# Fitting a minibinder to phosphopantetheine adenylyltransferase

The target is phosphopantetheine adenylyltransferase from Treponema pallidum, and the binder is a 65-residue miniprotein. All structures and outcomes here are computed predictions, not laboratory measurements.

Target sequence: MKAIFAGSFDPPTFGHLDLVLRARSLFAEVHVLVAVNVQKRYLLSECERVDLMRQVLGDRPGVYVFPWRSLVVTYARDVGARVLVRGVRNATDFCQEFDLAWVHRALDAGLETVFLAAKPCYAALRSSMVREVASFGGDVSTFVPRVVARLLQEKFTQA

Starting design: MRIEIYKYEGFLFAFLYDADDDLLLIGETFATPENLERIKEIFLSAAKRYAKISGDYDITLRVHN

Predicted starting complex, target first:
């Protein structure tokens, strides 16, 4: 089966990498969609987020990274994906993800949402926390791959 | 590997466990016959793929209640 894993990845984290790899162990293809919303402000550009995700994941058979500007259900229909994978870190995440899963099923009854529980070591890991720590000059190397940490350091170092 | 599917309060809850009882996958959907067959298909497919990595091809599926 083909599965979708969508997110902003602003920036990508070890939590995202873990979930994509675990999803790939369960599904024949994992399509990583880098969400692009013109109304949303991102720290990293679309190109930066896509490039970082591709570098972090490398050339892995069955893992594909694309930017996507429309509904996830439209992408799913175009590629024949039947599964949407979401990570859950706690009970609060699950409640929010349940509501979103209902919306996706209402839009396309052929697309089913399934969940992966985050490893305990990533339970508090969010891209917003990484952005905040980096903005104060903190070391993010334990949260993100080296290439990501380097780009964040450059973003907050003024010329 | 074990797939356990529970019917509760109009919902289906599905769990995929590996041979060490570690939780690999969770599903939740409305309890309809169509959704039961869909979630069985998804979880069996996922288990069969994971078997190629783990070497555990003994897959059981049980629907409770």
């Amino acid at each position: 089966m083909k599965a979708i894993f969508a997110g902003s990845f602003d920036p990508p984290t070890f939590g995202h990498l873990d979930l994509v790899l675990r999803a790939r162990s369960l599904f024949a293809e994992v399509h990583v969609l880098v969400a692009v919303n013109v109304q949303k402000r991102y720290l990293l550009s679309e190109c930066e987020r896509v490039d970082l995700m591709r570098q972090v994941l490398g050339d892995r058979p069955g893992v594909y990274v694309f930017p996507w500007r429309s509904l996830v259900v439209t992408y799913a229909r175009d590629v024949g994906a039947r599964v949407l994978v979401r990570g859950v870190r706690n009970a609060t995440d699950f409640c929010q993800e349940f509501d979103l899963a209902w919306v996706h099923r209402a839009l396309d009854a052929g697309l089913e949402t399934v969940f992966l529980a985050a490893k305990p070591c990533y339970a508090a890991l969010r891209s917003s926390m990484v952005r905040e720590v980096a903005s104060f000059g903190g070391d993010v190397s334990t949260f993100v791959p080296r290439v990501v940490a380097r780009l964040l350091q450059e973003k907050f170092t003024q010329a | 590997m074990r797939i356990e599917i529970y019917k509760y309060e109009g919902f289906l809850f599905a769990f995929l466990y590996d041979a060490d009882d570690d939780l690999l996958l969770i599903g939740e959907t409305f309890a309809t016959p169509e959704n039961l067959e869909r979630i069985k298909e998804i979880f069996l497919s996922a288990a069969k793929r994971y078997a190629k990595i783990s070497g555990d091809y003994d897959i059981t599926l049980r629907v409770h209640n």

The binder presents its third strand and its helix. On the strand, I26 pairs backbone to backbone with target F115, while E28 and F30 meet target F98 and W102. Along the helix, I42 rests against target M1, V83 and E112, and R49 and Y50 lie over target S25 and L26.

Every mutation is in the binder. Each mutant is built from and compared with the working design, the best so far.

## Y50->N

What does a smaller, polar residue do here? Y50->N ranks worse. The helix tyrosine touches target S25 and L26, whereas asparagine keeps only L26, so lost coverage may be the cost.

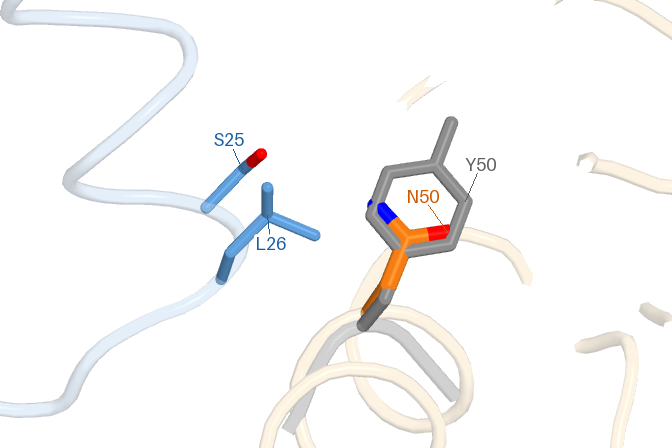
Y50->N beside target S25 and L26, with the old side chain gray, the new one orange and target residues blue. Each close-up shows one of several predicted models, with close polar atoms joined by dashes; only those that persist from model to model count as bonds in the text.

## I42->W

Is there room for tryptophan? I42->W underperforms badly in silico. Isoleucine nestles among target M1, V83 and E112, but the mutant cannot be placed reliably, suggesting that the double ring is too bulky.

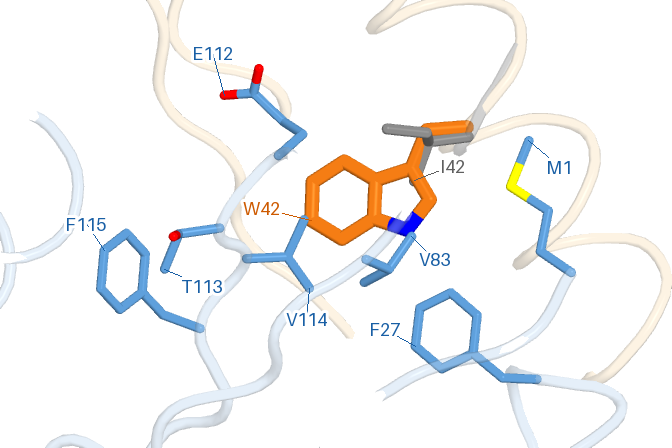
I42->W overlaid on the earlier pose, near target M1, V83 and E112.

## L25->F

Can a ring replace this strand leucine? The calculation strongly disfavors L25->F. Leucine fits against target L26, F27 and V114, and phenylalanine yields no dependable binding mode. Both are hydrophobic, so shape probably matters.

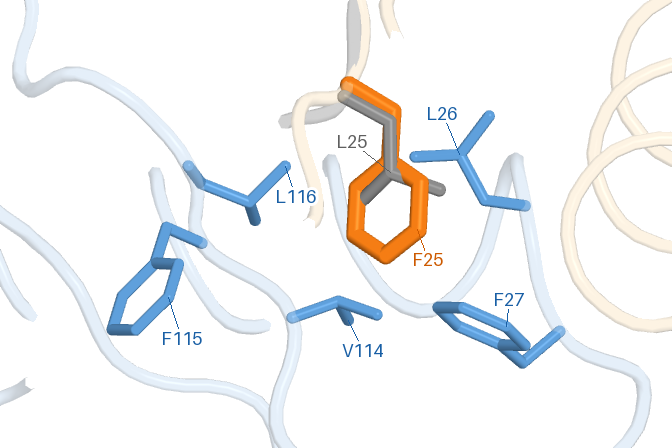
L25->F overlaid on the earlier pose, near target L26, F27 and V114.

## S45->D and R49->E

How do two acids fare on the helix? With S45->D and R49->E, predicted affinity rises. Arginine puts a positive charge near target R24; glutamate forms a salt bridge instead, still touching target L26, F27 and A28. D45 adds a hydrogen bond to the backbone of target M1. Turning repulsion into attraction plausibly helps, though the credit is shared. This becomes the working design.

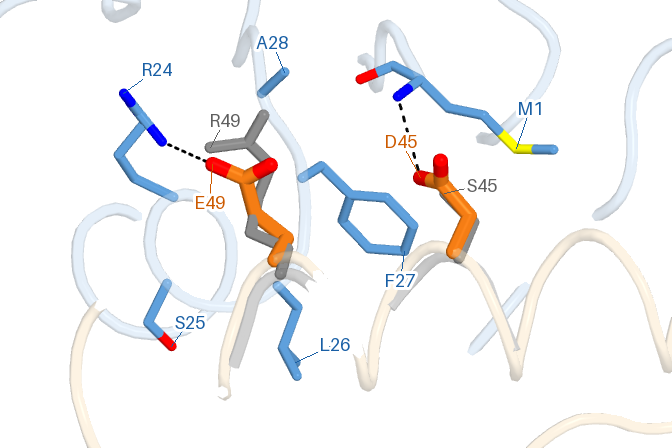
S45->D and R49->E with target M1, R24 and L26.

## I26->M, T29->N and Y50->N

What if two strand changes accompany asparagine at 50? Together, I26->M, T29->N and Y50->N outperform the working design in silico, and all carry forward.

M26 keeps the backbone pairing and adds packing against target F115 and A117. T29 only grazes target R105 and E112 in the previous model, while N29 hydrogen bonds to both. N50 gains hydrogen bonds to target S25. Since Y50->N loses on its own in the starting design, it either depends on context or is carried by its partners.

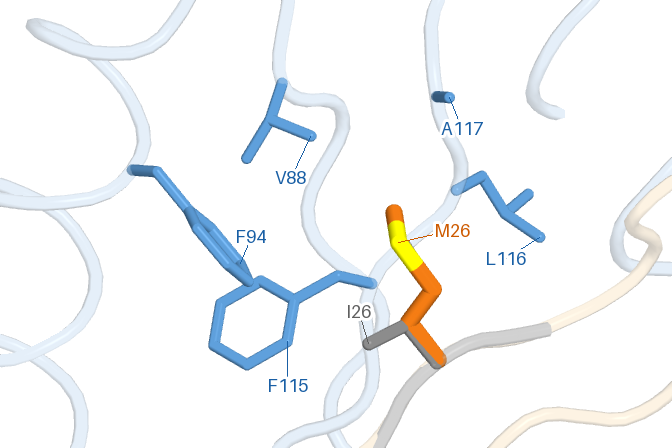
I26->M among target F94, F115 and A117.

## N29->L

Will a similarly sized hydrophobic residue serve? N29->L ranks far worse. Leucine touches target E112 but cannot reproduce the hydrogen bonds to it and to R105, and binder E28 loses its salt bridge with target R105. This charged patch seems to need a polar partner.

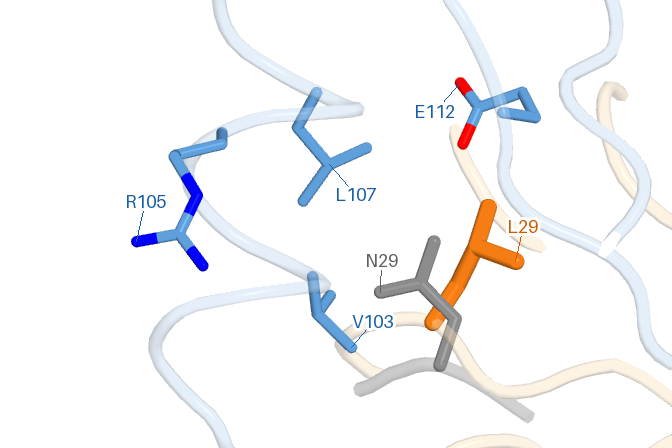
N29->L near target R105 and E112.

## F30->M and I42->M

Can methionine stand in on both strand and helix? Predicted affinity falls sharply with F30->M and I42->M. Position 30 still meets target W102, and 42 still meets target M1, V83 and E112, so the contacts do not explain the drop.

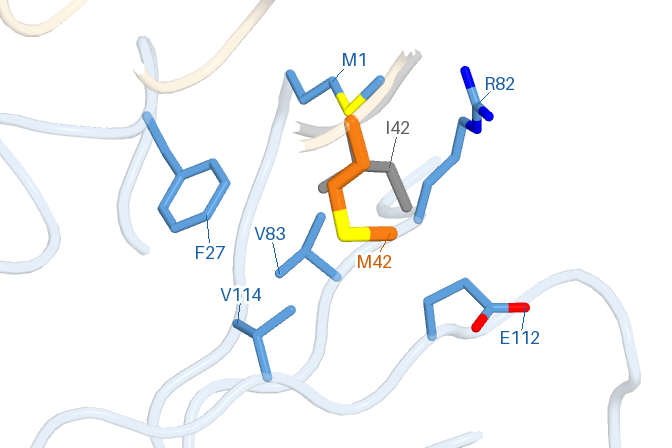
I42->M near target M1, V83 and E112.

## E41->Y, I42->A and F43->Y

What about remodeling three consecutive helix positions? E41->Y, I42->A and F43->Y are heavily disfavored by the calculation. Y41 gives up the salt bridge with target R82, and A42 no longer reaches target V83 or E112. Y43 engages target V114 more fully, apparently too little to compensate.

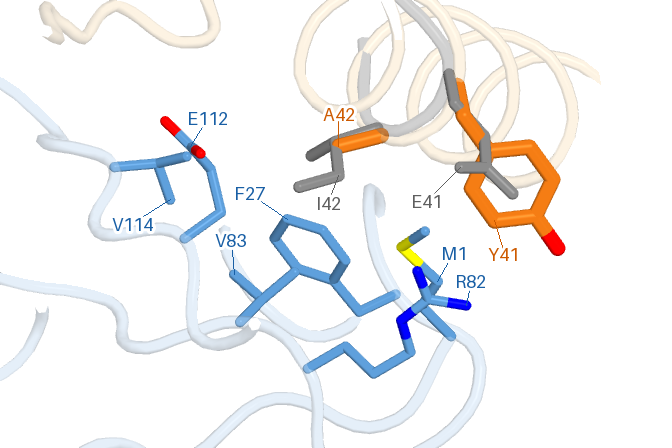
E41->Y and I42->A with target M1, R82, V83 and E112.

## E41->F and I53->A

How does the helix take one added ring and one trimmed side chain? E41->F with I53->A ranks worse. F41 leans on target M1 and R82 without the salt bridge, and A53 lets go of target S25. Either loss could be responsible.

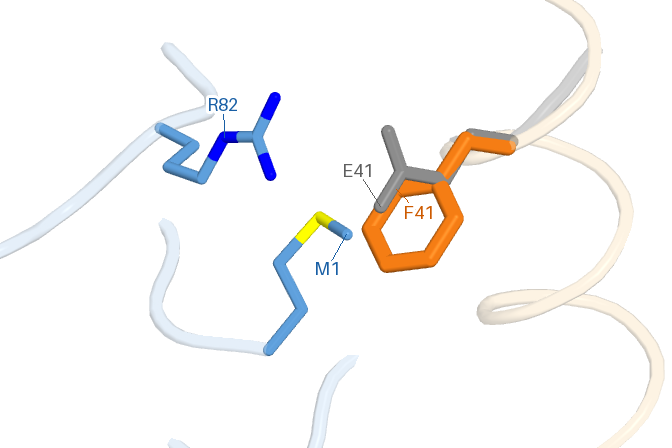
E41->F beside target M1 and R82.

## F43->I

Does this helix position need its ring? F43->I underperforms in silico. Phenylalanine only brushes target V114, and isoleucine has no lasting target contact. Binder M26 also loses target A117, hinting at an indirect effect on how the binder sits.

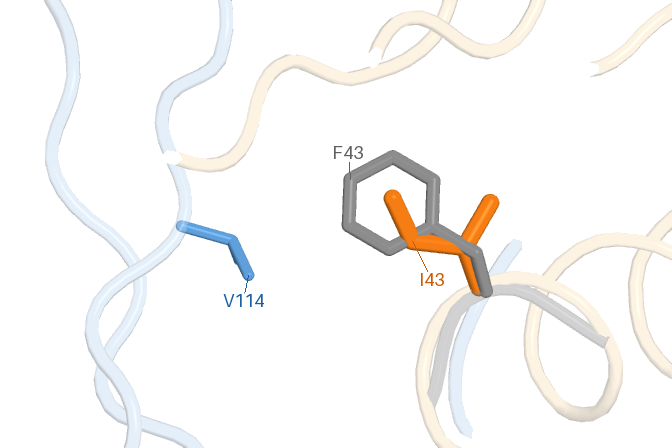
F43->I near target V114.

## L16->D, A46->Q and E49->L

What happens when polar and hydrophobic character are reshuffled? L16->D, A46->Q and E49->L rank far worse, and no trustworthy complex emerges. Leucine cannot form the salt bridge to target R24, glutamine may crowd target L26 and F27, and aspartate could unsettle the binder's second strand. These causes cannot be separated.

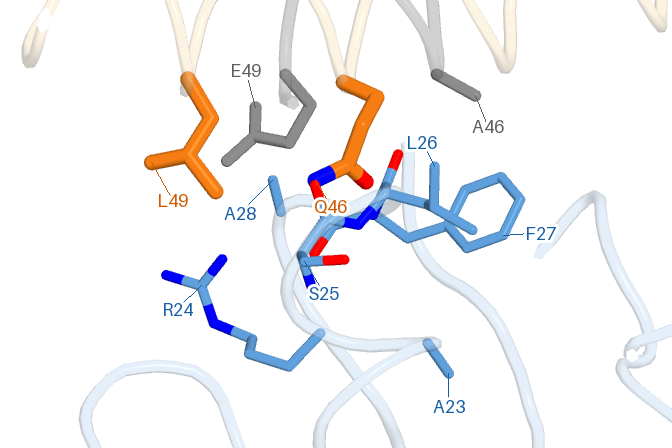
A46->Q and E49->L overlaid on the earlier pose, near target R24, L26 and F27.

## L24->K

Can this strand position take a charge? L24->K leaves predicted affinity about level and is not kept. Leucine rests on target L26, while lysine merely skims L26 and L116. Small gains elsewhere, such as binder M26 meeting target F94, may offset the looser fit.

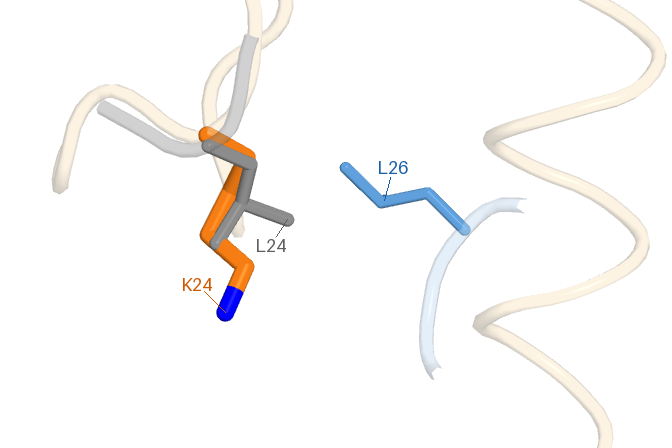
L24->K beside target L26.

## L24->F and E28->D

What about a larger hydrophobe and a shorter acid on the strand? The calculation strongly disfavors L24->F with E28->D. F24 still touches target L26, and D28 keeps its contacts with target F98 and R105. Binder L25 trades target F27 for L116, but little here explains so large a loss.

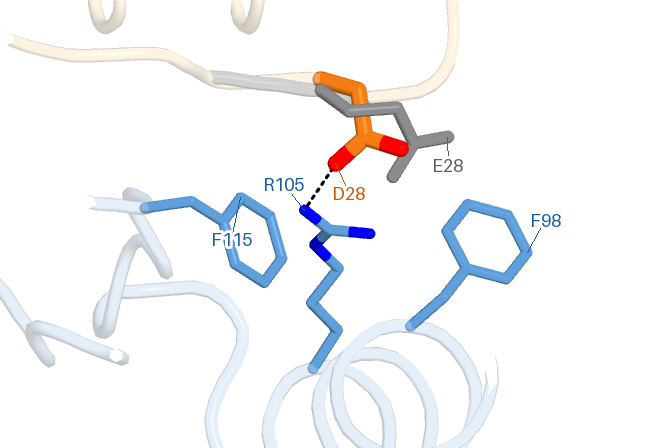
E28->D with target F98, R105 and F115.

## E28->M

How does a neutral side chain fare at 28? E28->M ranks better and joins the working design. The salt bridge with target R105 goes, but the backbone hydrogen bond to it remains, as does packing against target F98. Methionine probably suits that aromatic neighbor better than an acid, which is costly to shield from water.

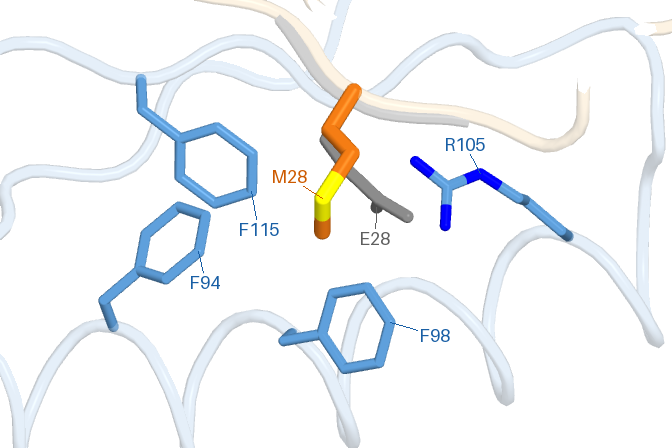
E28->M among target F94, F98, R105 and F115.

## E41->K, F43->V and E49->A

Can the helix do with fewer acids and a smaller residue at 43? With E41->K, F43->V and E49->A, predicted affinity falls steeply. The salt bridges to target R82 and R24 vanish, A49 retains only target L26, and V43 drifts clear of target V114. Lost charge pairing is a likely contributor.

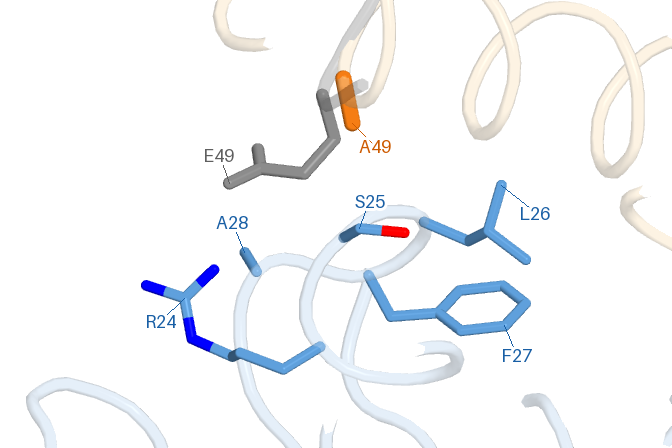
E49->A with target R24, L26, F27 and A28.

## N29->Y, D45->Y and A46->Y

Will the interface accept three tyrosines? N29->Y, D45->Y and A46->Y underperform badly in silico, with no reliable placement. The original residues sit against target R105 and E112, M1, and L26 and F27 respectively, where large rings may not fit.

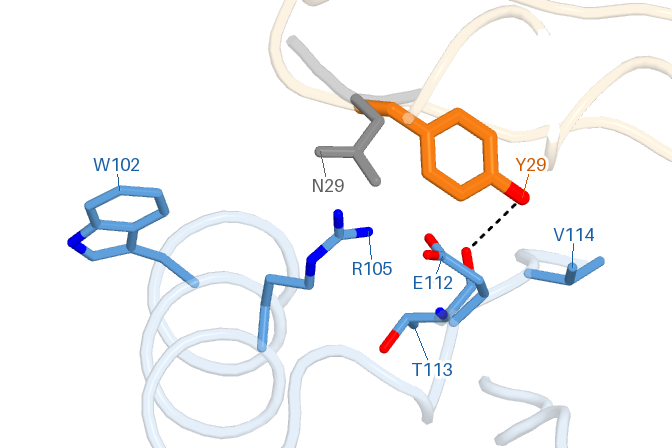
N29->Y near target W102, R105 and E112.

## G27->R, E41->D and E49->P

What follows from a strand arginine, a shorter acid and a helix proline? G27->R, E41->D and E49->P rank far worse, leaving the binding mode uncertain. Proline removes the partner of target R24 and may break the helix. Aspartate might fall short of target R82, and arginine adds bulk where glycine has no lasting target contact.

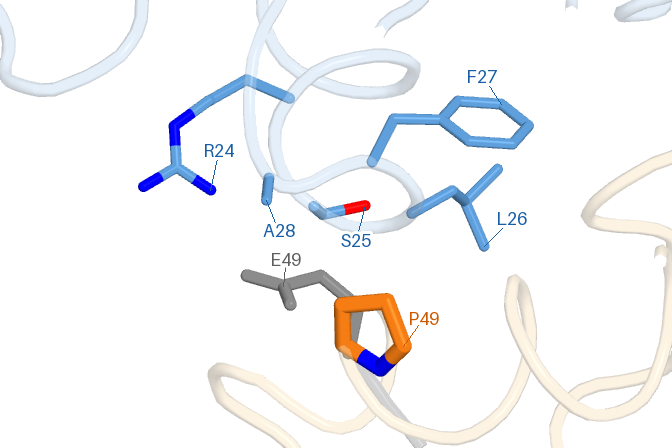
E49->P overlaid on the earlier pose, near target R24, L26 and F27.

## A46->W

Can this helix alanine grow? A46->W is strongly disfavored by the calculation, which cannot settle on a convincing complex. Alanine already touches target L26 and F27, so there is probably little spare room, consistent with the mutants carrying glutamine or tyrosine here.

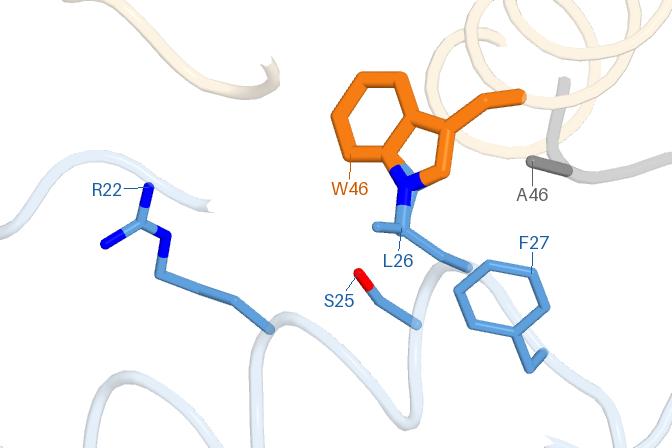
A46->W near target S25, L26 and F27.

## N29->R

How does a positive charge do at 29? N29->R ranks worse. Arginine forms salt bridges with target D108 and E112, but asparagine's hydrogen bond to target R105 disappears, as does the one from binder M28's backbone. Satisfying both R105 and E112 appears to matter more than adding salt bridges.

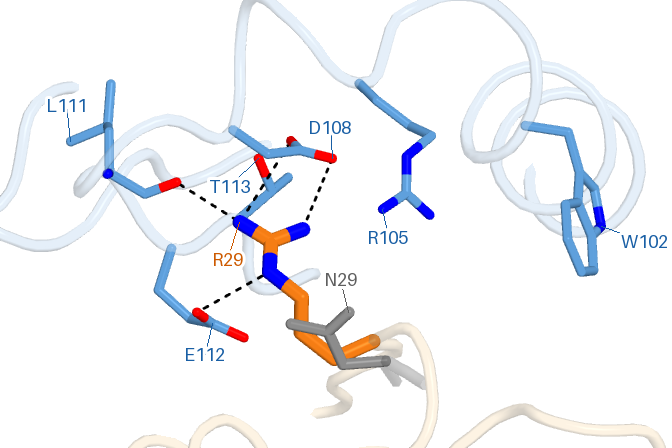
N29->R with target R105, D108 and E112.

## What this target wants from a binder

The best design carries I26->M, E28->M, T29->N, S45->D, R49->E and Y50->N. It ranks far better than the start, with a confidently predicted interface.

Final design: MRIEIYKYEGFLFAFLYDADDDLLLMGMNFATPENLERIKEIFLDAAKENAKISGDYDITLRVHN

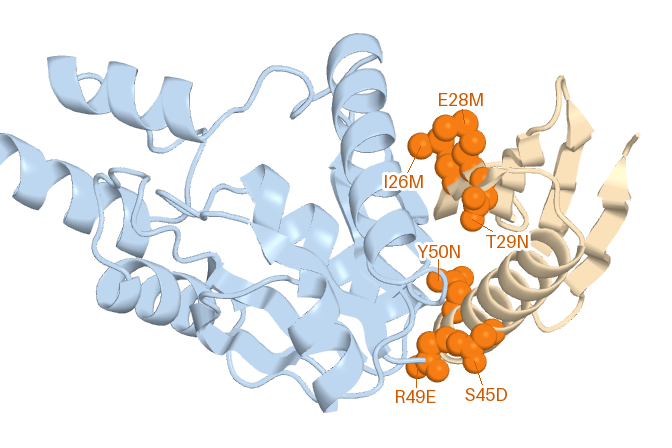
The final complex, with the target pale blue, the binder pale orange and side chains changed from the start as orange spheres.

On the binder's strand, the predictions favor backbone pairing with target F115 and hydrophobic side chains of the right shape: L25 against target L26, F27 and V114, M26 against target A117, M28 against target F98, and F30 against target W102. Position 29 does best as a compact, neutral hydrogen bonder linking target R105 and E112.

On the helix, they favor acids at 41, 45 and 49, facing target R82, M1 and R24, with isoleucine at 42, phenylalanine at 43 and a small residue at 46. N50 and I53 cover target S25. Support for the acids, M26, F30, N50 and I53 comes from combined mutations, so their individual worth is less certain.

The predictions argue against large rings at 25, 42 and 46, leucine or arginine at 29, and losing the acids opposite the target's arginines R24 and R82.